User: The target is UPF0237 protein DFJ81_06395 from Clostridia.

Target sequence: MTKALISVTGQDTTGIIARVATKLSELNINILDITQTILSGCFTMMMVVDLDGAQMEFAAVDEAFQPIREEMHLNIHLQRMDIFDAMHRI

Starting minibinder sequence: DIVREAIRIAKEVAGGDAKAYVSKRGNFVVVPDVRRPSSGRRREVAVVFKADVSVAEIRRRLSEAVDRVLAN

Here is the predicted structure of the unmutated complex.
Amino acid sequence: MTKALISVTGQDTTGIIARVATKLSELNINILDITQTILSGCFTMMMVVDLDGAQMEFAAVDEAFQPIREEMHLNIHLQRMDIFDAMHRI
Amino acid sequence: DIVREAIRIAKEVAGGDAKAYVSKRGNFVVVPDVRRPSSGRRREVAVVFKADVSVAEIRRRLSEAVDRVLAN
Repeated sequence: MTKALISVTGQDTTGIIARVATKLSELNINILDITQTILSGCFTMMMVVDLDGAQMEFAAVDEAFQPIREEMHLNIHLQRMDIFDAMHRI
Repeated sequence: DIVREAIRIAKEVAGGDAKAYVSKRGNFVVVPDVRRPSSGRRREVAVVFKADVSVAEIRRRLSEAVDRVLAN
């Protein structure tokens, strides 16, 4: 399982979750978890997704979000998760 | 269909509308639209479920999510 973290920040407007979730479904990317909050009108959402279903490279997935960034004025960052990081404990 | 049941529960708990978004691999996101009666303002909240989720767990998690919105 190749996990990625998607962070979305920007002005709180209706439909942000809908647009992002629909795009992920189109790319055959499974949503594993969502955490979302709104602080003083600033929307913040973190999603954990499974990239195994995507039939394209990570960079192409990232580019697929570009229309959403532009149309909704959102910061959307995709980051592959280091699956070994869970064992880090010093 | 567990997704249709989840939408129905979400509408009941939120007292309003709700939508769901399904990945092709079986997880789904339910998005109740919570309206505060005093102001009429709407706030969407999202909850993710695995395809094998129980109705009881759907109800519990959706109720908690909606209650958090209404408490703020």

The structures and outcomes discussed here are all model predictions, untested by experiment.

What does p.Asn27Glu + p.Val31Phe + p.Ala46Trp do to the binder?

Advisor: Binder Asn27 rests on target Asn30 and hydrogen-bonds to the Ile31 backbone. Binder Val31 grazes target Ile17, and binder Ala46 sits against target Ile17 and Ile34. The variant ranks lower than the starting design, which remains the parent sequence. No reliable binding arrangement emerges, perhaps because the aromatic rings need more room than the small residues they replace.

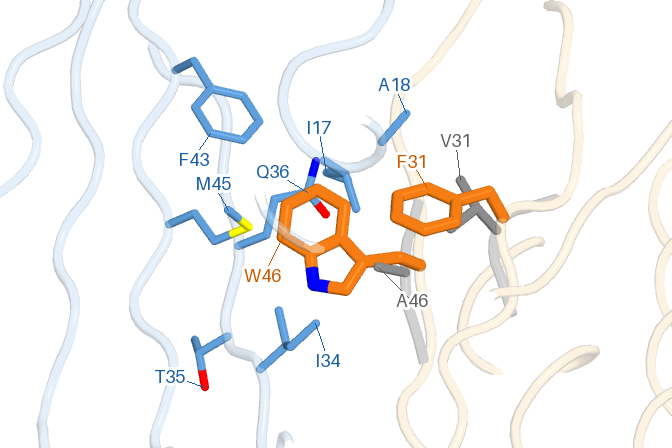
Mutations p.Ala46Trp + p.Val31Phe are overlaid on the parent pose near target Ile17 and Ile34, with old side chains gray, new ones orange and target residues blue. Only one of the repeated predictions is pictured each time, with dashes for its possible hydrogen bonds; the text counts only contacts that most of the models share.

User: What about p.Val29Leu + p.Val34Ala?

Advisor: Both lie in the binder's second strand, where Val29 meets target Ile31 and Ile34, while binder Val34 has no consistent partner. The variant scores about level with the parent sequence and is not kept. Leucine retains the same neighbors, suggesting room for a longer hydrophobic chain. Binder Tyr21 gains contact with target Thr22 and Ser25, and binder Val31 with target Ile17, without evident benefit.

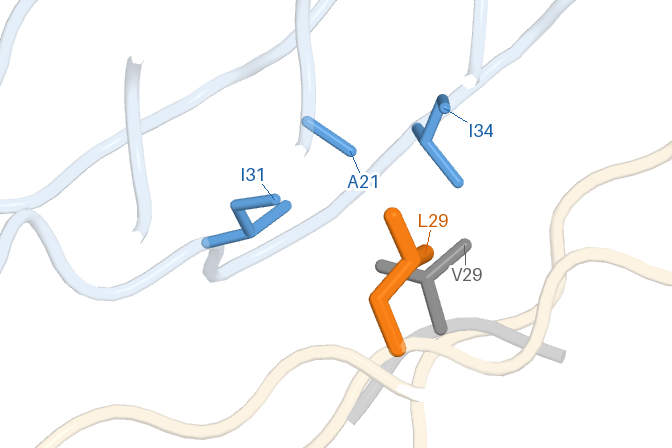
Mutation p.Val29Leu appears beside target Ala21, Ile31 and Ile34.

User: How does p.Lys24Gln + p.Ala46Thr fare?

Advisor: Binder Lys24, in a loop, leans on target Asn28, and binder Ala46 faces target Ile17 and Ile34. The pair is predicted to diminish binding. Its contacts are uncertain, but branched, polar threonine may fit poorly against those isoleucines.

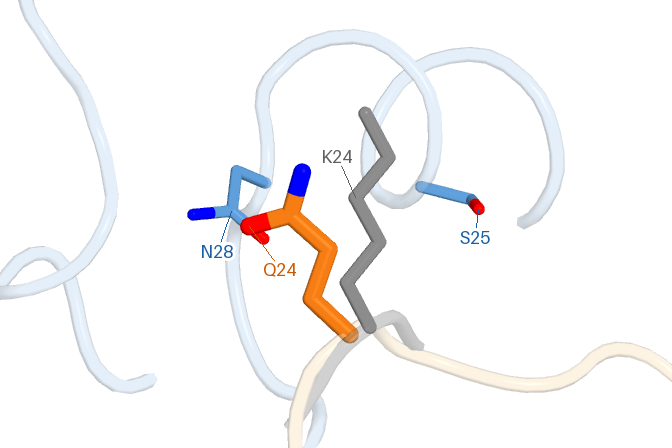
Mutation p.Lys24Gln is overlaid on the parent pose near target Ser25 and Asn28.

User: And p.Ser23Leu + p.Arg25Leu?

Advisor: Binder Ser23 touches and hydrogen-bonds to target Asn30, while binder Arg25 skims target Asn28, Asn30 and Gly53. This variant scores below the parent sequence and cannot be placed reliably. Two leucines may be a poor match for this polar patch.

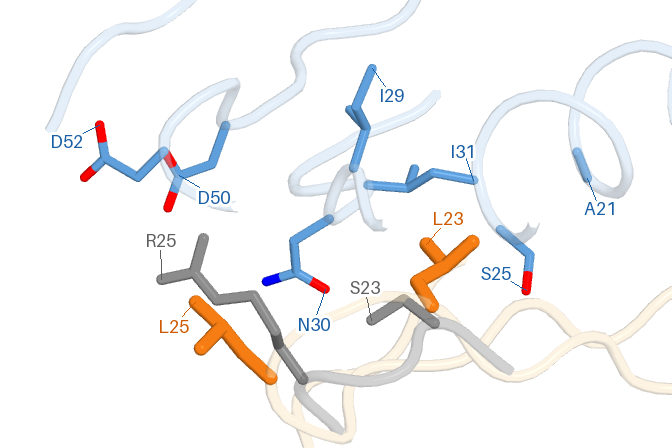
Mutations p.Ser23Leu + p.Arg25Leu are superimposed on the parent pose by target Ile29 and Asn30.

User: What happens with p.Lys24Phe + p.Arg43Val + p.Glu44Met?

Advisor: Binder Lys24 contacts target Asn28, and binder Arg43 brushes target Ile38. Binder Glu44 hydrogen-bonds to the backbone of target Gly15 and makes a backbone hydrogen bond with target Gln36. The combination is predicted to be damaging. Its pose is unresolved, though methionine's inability to replace glutamate's side-chain hydrogen bonding could contribute.

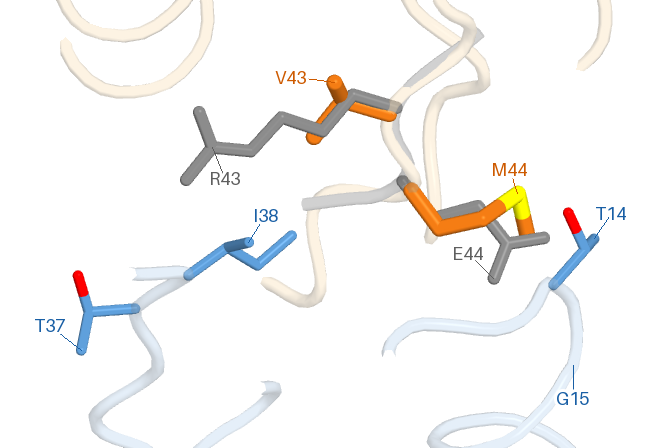
Mutations p.Glu44Met + p.Arg43Val are laid onto the parent pose near target Gly15 and Ile38.

User: What of p.Glu44Asp + p.Val48Leu?

Advisor: In the binder's third strand, Glu44 links to target Gly15 and Gln36, and Val48 lies against target Ile31, Asp33 and Ile34. The variant ranks lower, with no dependable pose. Both mutations preserve chemical character, so reach or shape probably matters at one or both sites.

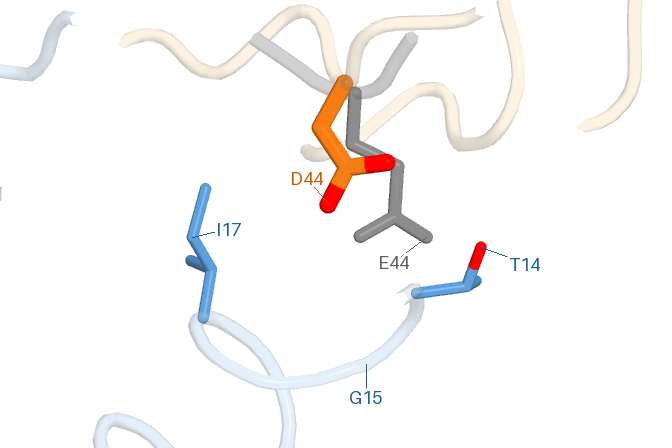
Mutation p.Glu44Asp is overlaid on the parent pose beside target Thr14, Gly15 and Ile17.

User: How about p.Val22Glu + p.Ala46Ser?

Advisor: Binder Val22 makes a backbone hydrogen bond with target Ser25, and binder Ala46 touches target Ile17 and Ile34. The pair is predicted to destabilize the complex. The geometry is unclear; either the added charge or a hydroxyl among hydrophobic neighbors could be responsible.

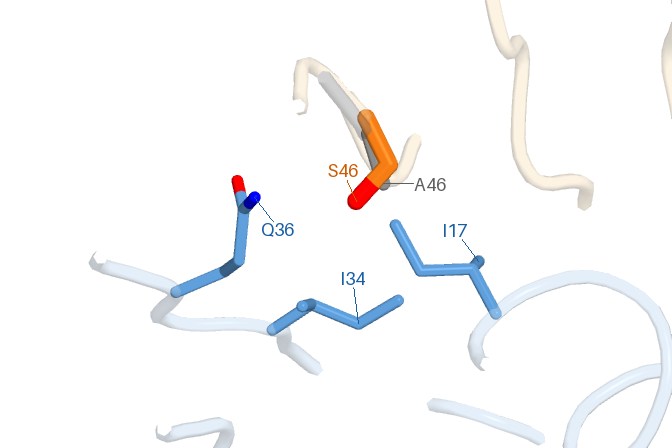
Mutation p.Ala46Ser is set on the parent pose near target Ile17, Ile34 and Gln36.

User: What does p.Arg43Lys + p.Ala46Arg + p.Val48Ser do?

Advisor: Binder Arg43 grazes target Ile38, while binder Ala46 and Val48 together cover target Ile17, Ile31, Asp33 and Ile34. The variant scores below the parent sequence and lacks a trustworthy placement. Arginine and serine plausibly make a poor covering for this largely nonpolar surface.

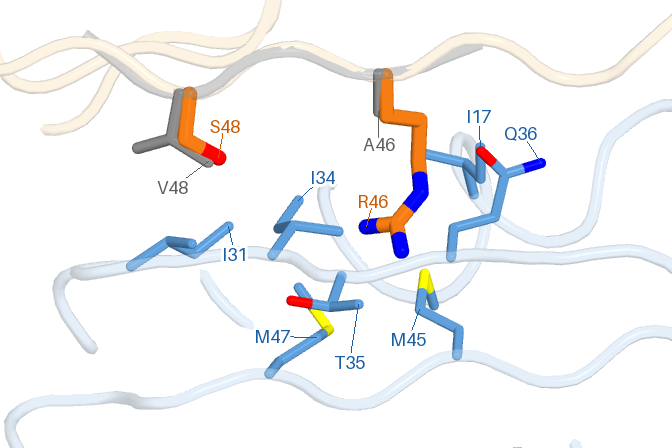
Mutations p.Ala46Arg + p.Val48Ser are overlaid on the parent pose by target Ile17, Ile31 and Ile34.

User: And p.Lys24Tyr + p.Arg25Gln + p.Asn27Gln?

Advisor: Binder Lys24 meets target Asn28, binder Arg25 makes only glancing contacts, and binder Asn27 touches target Asn30 and bonds to the Ile31 backbone. These mutations are predicted to diminish binding. The new contacts are uncertain, but the longer glutamine at position 27 might misplace the hydrogen-bonding amide.

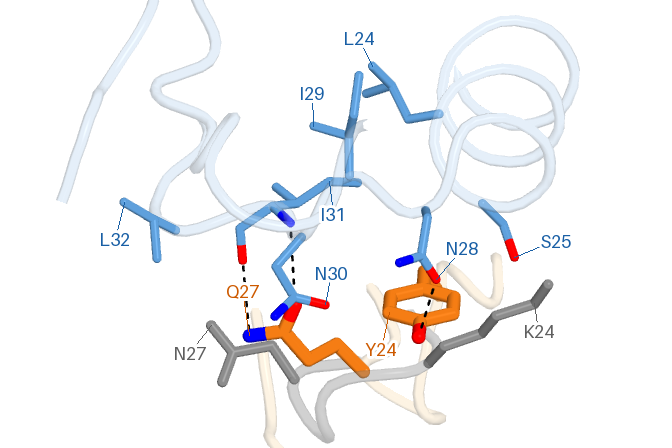
Mutations p.Lys24Tyr + p.Asn27Gln appear with target Asn28, Asn30 and Ile31.

User: What happens with p.Val22Ser + p.Arg25Lys?

Advisor: Binder Val22 has its backbone hydrogen bond with target Ser25, and binder Arg25 skims target Asn28, Asn30 and Gly53. This variant ranks far higher and becomes the parent sequence. Ser22 keeps the backbone bond, while Lys25 has no persistent contact. Binder Lys24 gains a backbone hydrogen bond with target Asn28, and binder Tyr21 reaches target Thr22. Binder Ser23 now touches target Asn28 but loses its hydrogen bond to Asn30. Since the gains occur at neighboring residues, the loop probably settles differently, though neither mutation can be credited alone.

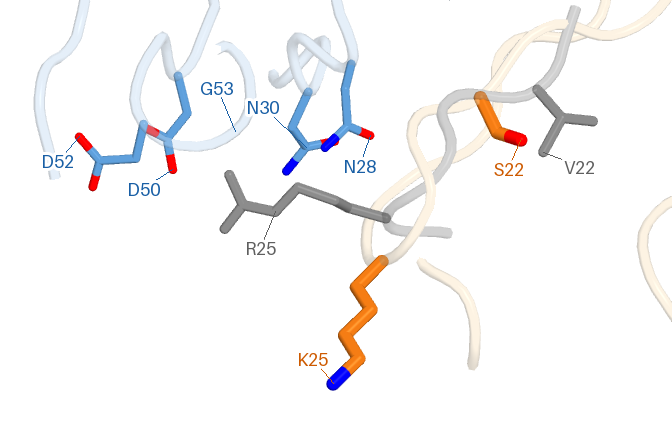
Mutations p.Val22Ser + p.Arg25Lys are shown with target Asn28, Asn30 and Gly53.

User: How does p.Tyr21Gln + p.Lys24Ser + p.Glu44Ile compare with that?

Advisor: Binder Tyr21 covers target Ala18, Ala21 and Thr22, and binder Lys24 engages target Asn28. Binder Glu44 now nestles against target Gly15, Ile17 and Ala18, bonding to the Ile17 and Ala18 backbone while keeping its Gln36 link. The variant scores far below the parent sequence, with no reliable pose. Losing the aromatic ring and the carboxylate may remove important holds on the target helix.

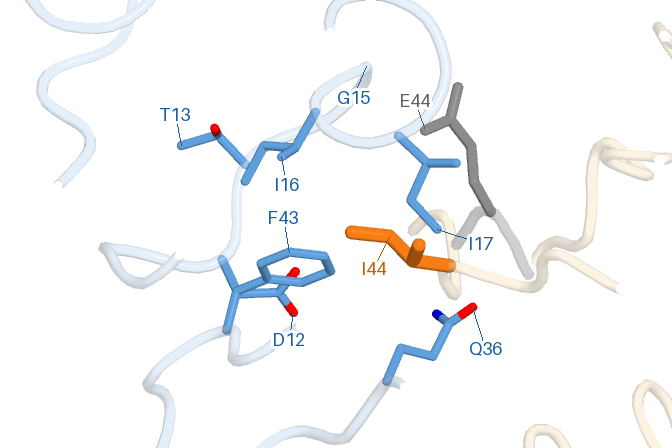
Mutation p.Glu44Ile is laid onto the parent pose near target Gly15, Ile16 and Ile17.

User: What about p.Ser23Ala + p.Arg42Pro + p.Asn72Gln?

Advisor: Binder Ser23 touches target Asn28 and Asn30, binder Arg42 brushes target Thr14, and the binder's terminal Asn72 has no regular partner. The combination is predicted to boost binding greatly and becomes the parent sequence. Ala23 adds target Ile29 to its contacts, Pro42 makes no lasting contact, and Gln72 grazes target Ile38. Binder Glu44 gains a hydrogen bond to the backbone of target Ile16. Alanine may seat its loop more snugly, and proline may stiffen the approach to the third strand, but their contributions are not separated.

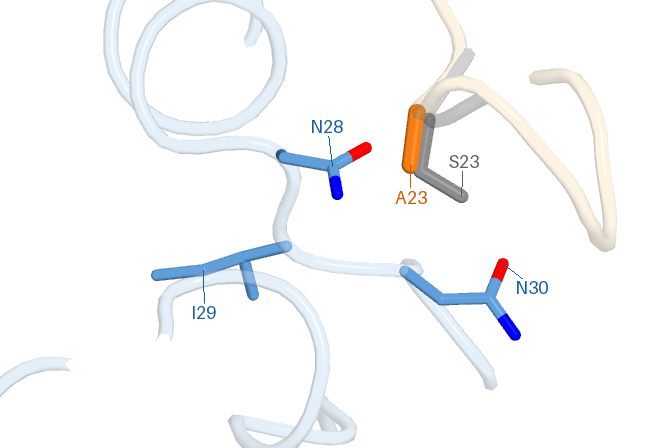
Mutation p.Ser23Ala appears beside target Asn28, Ile29 and Asn30.

User: And p.Gly15Glu + p.Val29Leu + p.Val55Glu?

Advisor: Binder Val29 meets target Ile31 and Ile34; binder Gly15, in a loop, and Val55, in a helix, have no sustained target contact. The variant ranks far lower. Leu29 keeps the same partners, but binder Glu44 loses its bond to the backbone of target Ala18. The contacts explain little of the drop. Because p.Val29Leu appears tolerated in the starting background, the glutamates may be disturbing the binder's own fold.

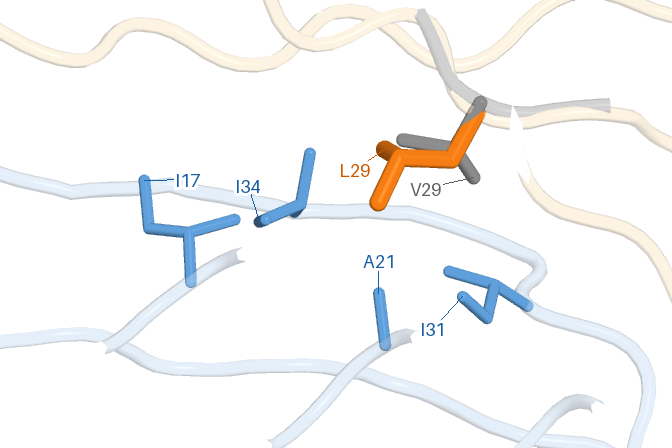
Mutation p.Val29Leu is shown with target Ile17, Ile31 and Ile34.

User: What does p.Ala46Ser + p.Ala51Arg + p.Asp67Ala do?

Advisor: Of these binder residues, only Ala46 consistently touches the target, at Ile17 and Ile34. The variant is predicted to destabilize the complex. Ser46 keeps target Ile17 but loses Ile34, and binder Val48 loses target Ile31. The hydroxyl may loosen the strand's hydrophobic packing, although the other mutations could contribute.

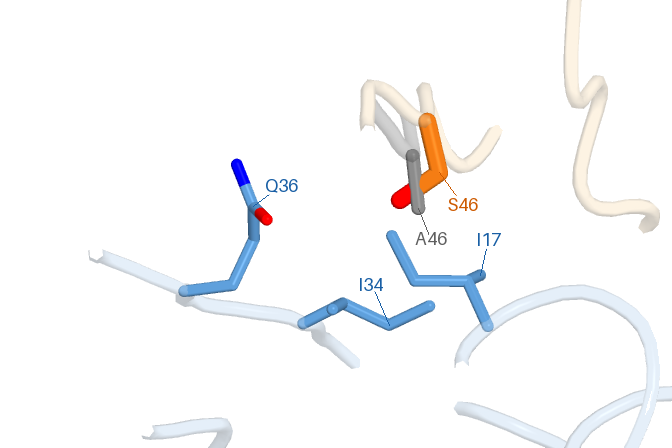
Mutation p.Ala46Ser appears near target Ile17, Ile34 and Gln36.

User: How does p.Ile7Val + p.Asp33Glu + p.Ala46Ser fare?

Advisor: Binder Ile7 and Asp33 lack regular target partners, whereas binder Ala46 rests on target Ile17 and Ile34. This set is predicted to be severely damaging, and its pose is unresolved. Serine is again a suspect, though trimming Ile7 might also weaken the binder's internal packing.

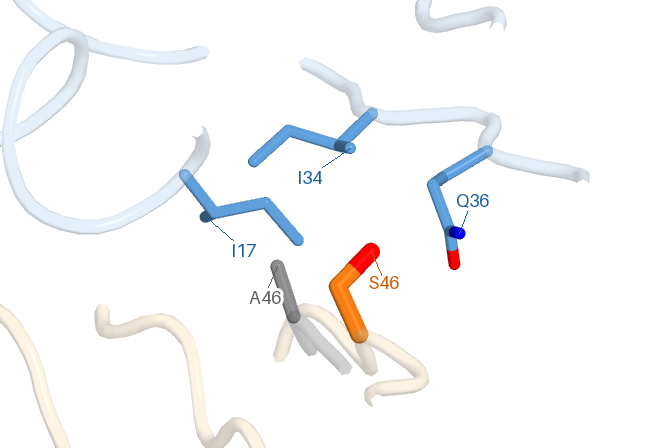
Target Ile17, Ile34 and Gln36 are drawn around mutation p.Ala46Ser.

User: What about just p.Asp33Glu + p.Ala46Ser?

Advisor: Again, binder Ala46 supplies the contact with target Ile17 and Ile34, while binder Asp33 has no stable partner. The pair scores far below the parent sequence and cannot be docked with confidence. The drop therefore does not require p.Ile7Val, but this variant alone cannot distinguish between the other two mutations.

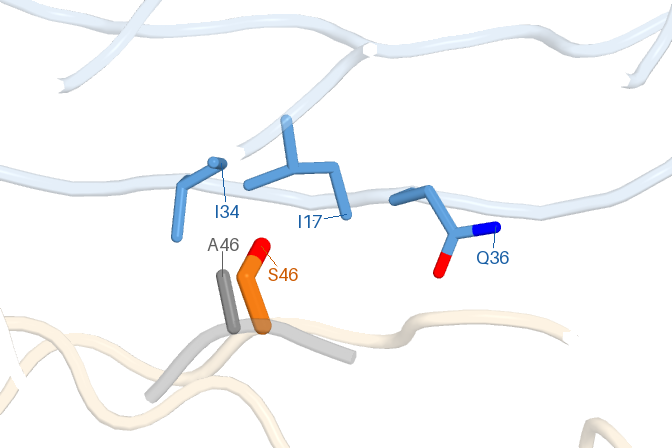
Mutation p.Ala46Ser is pictured with target Ile17, Ile34 and Gln36.

User: And p.Val3Ile + p.Asp33Glu?

Advisor: Neither Val3, in the binder's first helix, nor Asp33, in its second strand, consistently touches the target. The pair is predicted to be tolerated, ranking about the same, and is not carried forward. Neither replacement gains a lasting contact. This points to p.Ala46Ser as the likelier source of damage in the preceding variant.

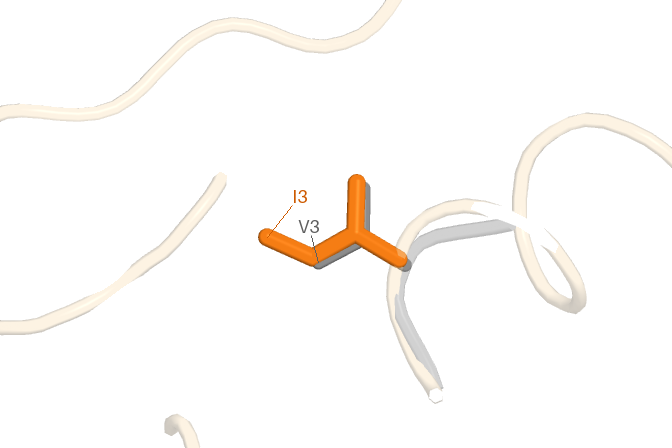
Mutation p.Val3Ile is shown with no target residue close enough to draw.

User: What happens with p.Asn27Glu + p.Arg41Lys + p.Val48Leu?

Advisor: Binder Asn27 makes backbone-mediated hydrogen bonds with target Asn30 and Ile31, and binder Arg41 bonds to the backbone of target Asp12. Binder Val48 covers target Ile31, Asp33 and Ile34. The variant is predicted to diminish binding sharply, leaving no credible pose. Altered hydrogen bonding or crowding by leucine could each explain it.

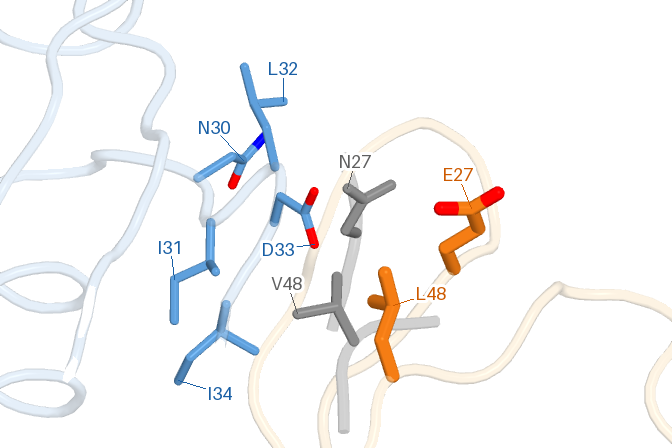
Mutations p.Val48Leu + p.Asn27Glu appear beside target Asn30, Ile31 and Ile34.

User: How about p.Tyr21Asp + p.Lys24Asp + p.Lys25Glu?

Advisor: Binder Tyr21 lies across target Ala18, Ala21 and Thr22, binder Lys24 engages target Asn28, and binder Lys25 at most brushes target Asn30. The variant ranks far lower, and its placement is uncertain. Removing the ring probably sacrifices packing, and the clustered negative charges may unsettle the loop.

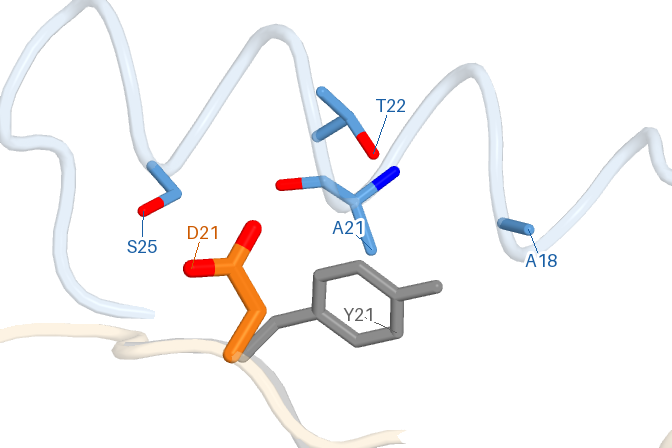
Mutation p.Tyr21Asp is overlaid on the parent pose by target Ala18, Ala21 and Thr22.

User: Which design ranks highest overall?

Advisor: It carries p.Val22Ser + p.Ser23Ala + p.Arg25Lys + p.Arg42Pro + p.Asn72Gln, scores far above the starting design, and has a confidently predicted interface.

Final sequence: DIVREAIRIAKEVAGGDAKAYSAKKGNFVVVPDVRRPSSGRPREVAVVFKADVSVAEIRRRLSEAVDRVLAQ

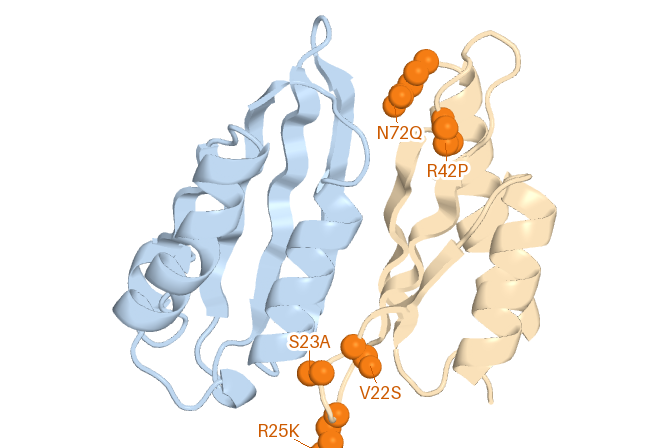
The whole final complex shows the target in pale blue and the binder in pale orange, with side chains that differ from the start as orange spheres.

User: What does this target want from a binder?

Advisor: The predictions favor compact nonpolar side chains over target Ile17, Ile31 and Ile34, supplied by binder Val29, Val31, Ala46 and Val48. The case is strongest for alanine at position 46, since every variant replacing it ranks lower, while position 29 may accept leucine.

On the target helix, they favor an aromatic ring at binder position 21, lying across target Ala18, Ala21 and Thr22. They also favor binder Glu44, whose carboxylate reaches the backbone of target Ile16, Ile17 and Ala18, probably capping the exposed amides at the helix's start. Nearby, binder Arg41 bonds to the backbone of target Asp12, and binder Arg43 forms a salt bridge with that aspartate while resting on target Ile38.

In the binder loop facing target Ser25 through Ile31, the favored combination is small residues at 22 and 23, lysines at 24 and 25, and asparagine at 27, with much of the hydrogen bonding running through backbone atoms.

The predictions argue against bulky or polar residues at binder positions 46 and 48, replacing Tyr21, Asn27 or Glu44, and loading that loop with large hydrophobic or acidic side chains. Positions outside the interface also deserve care. Because every variant combines mutations, these preferences for individual positions remain inferences.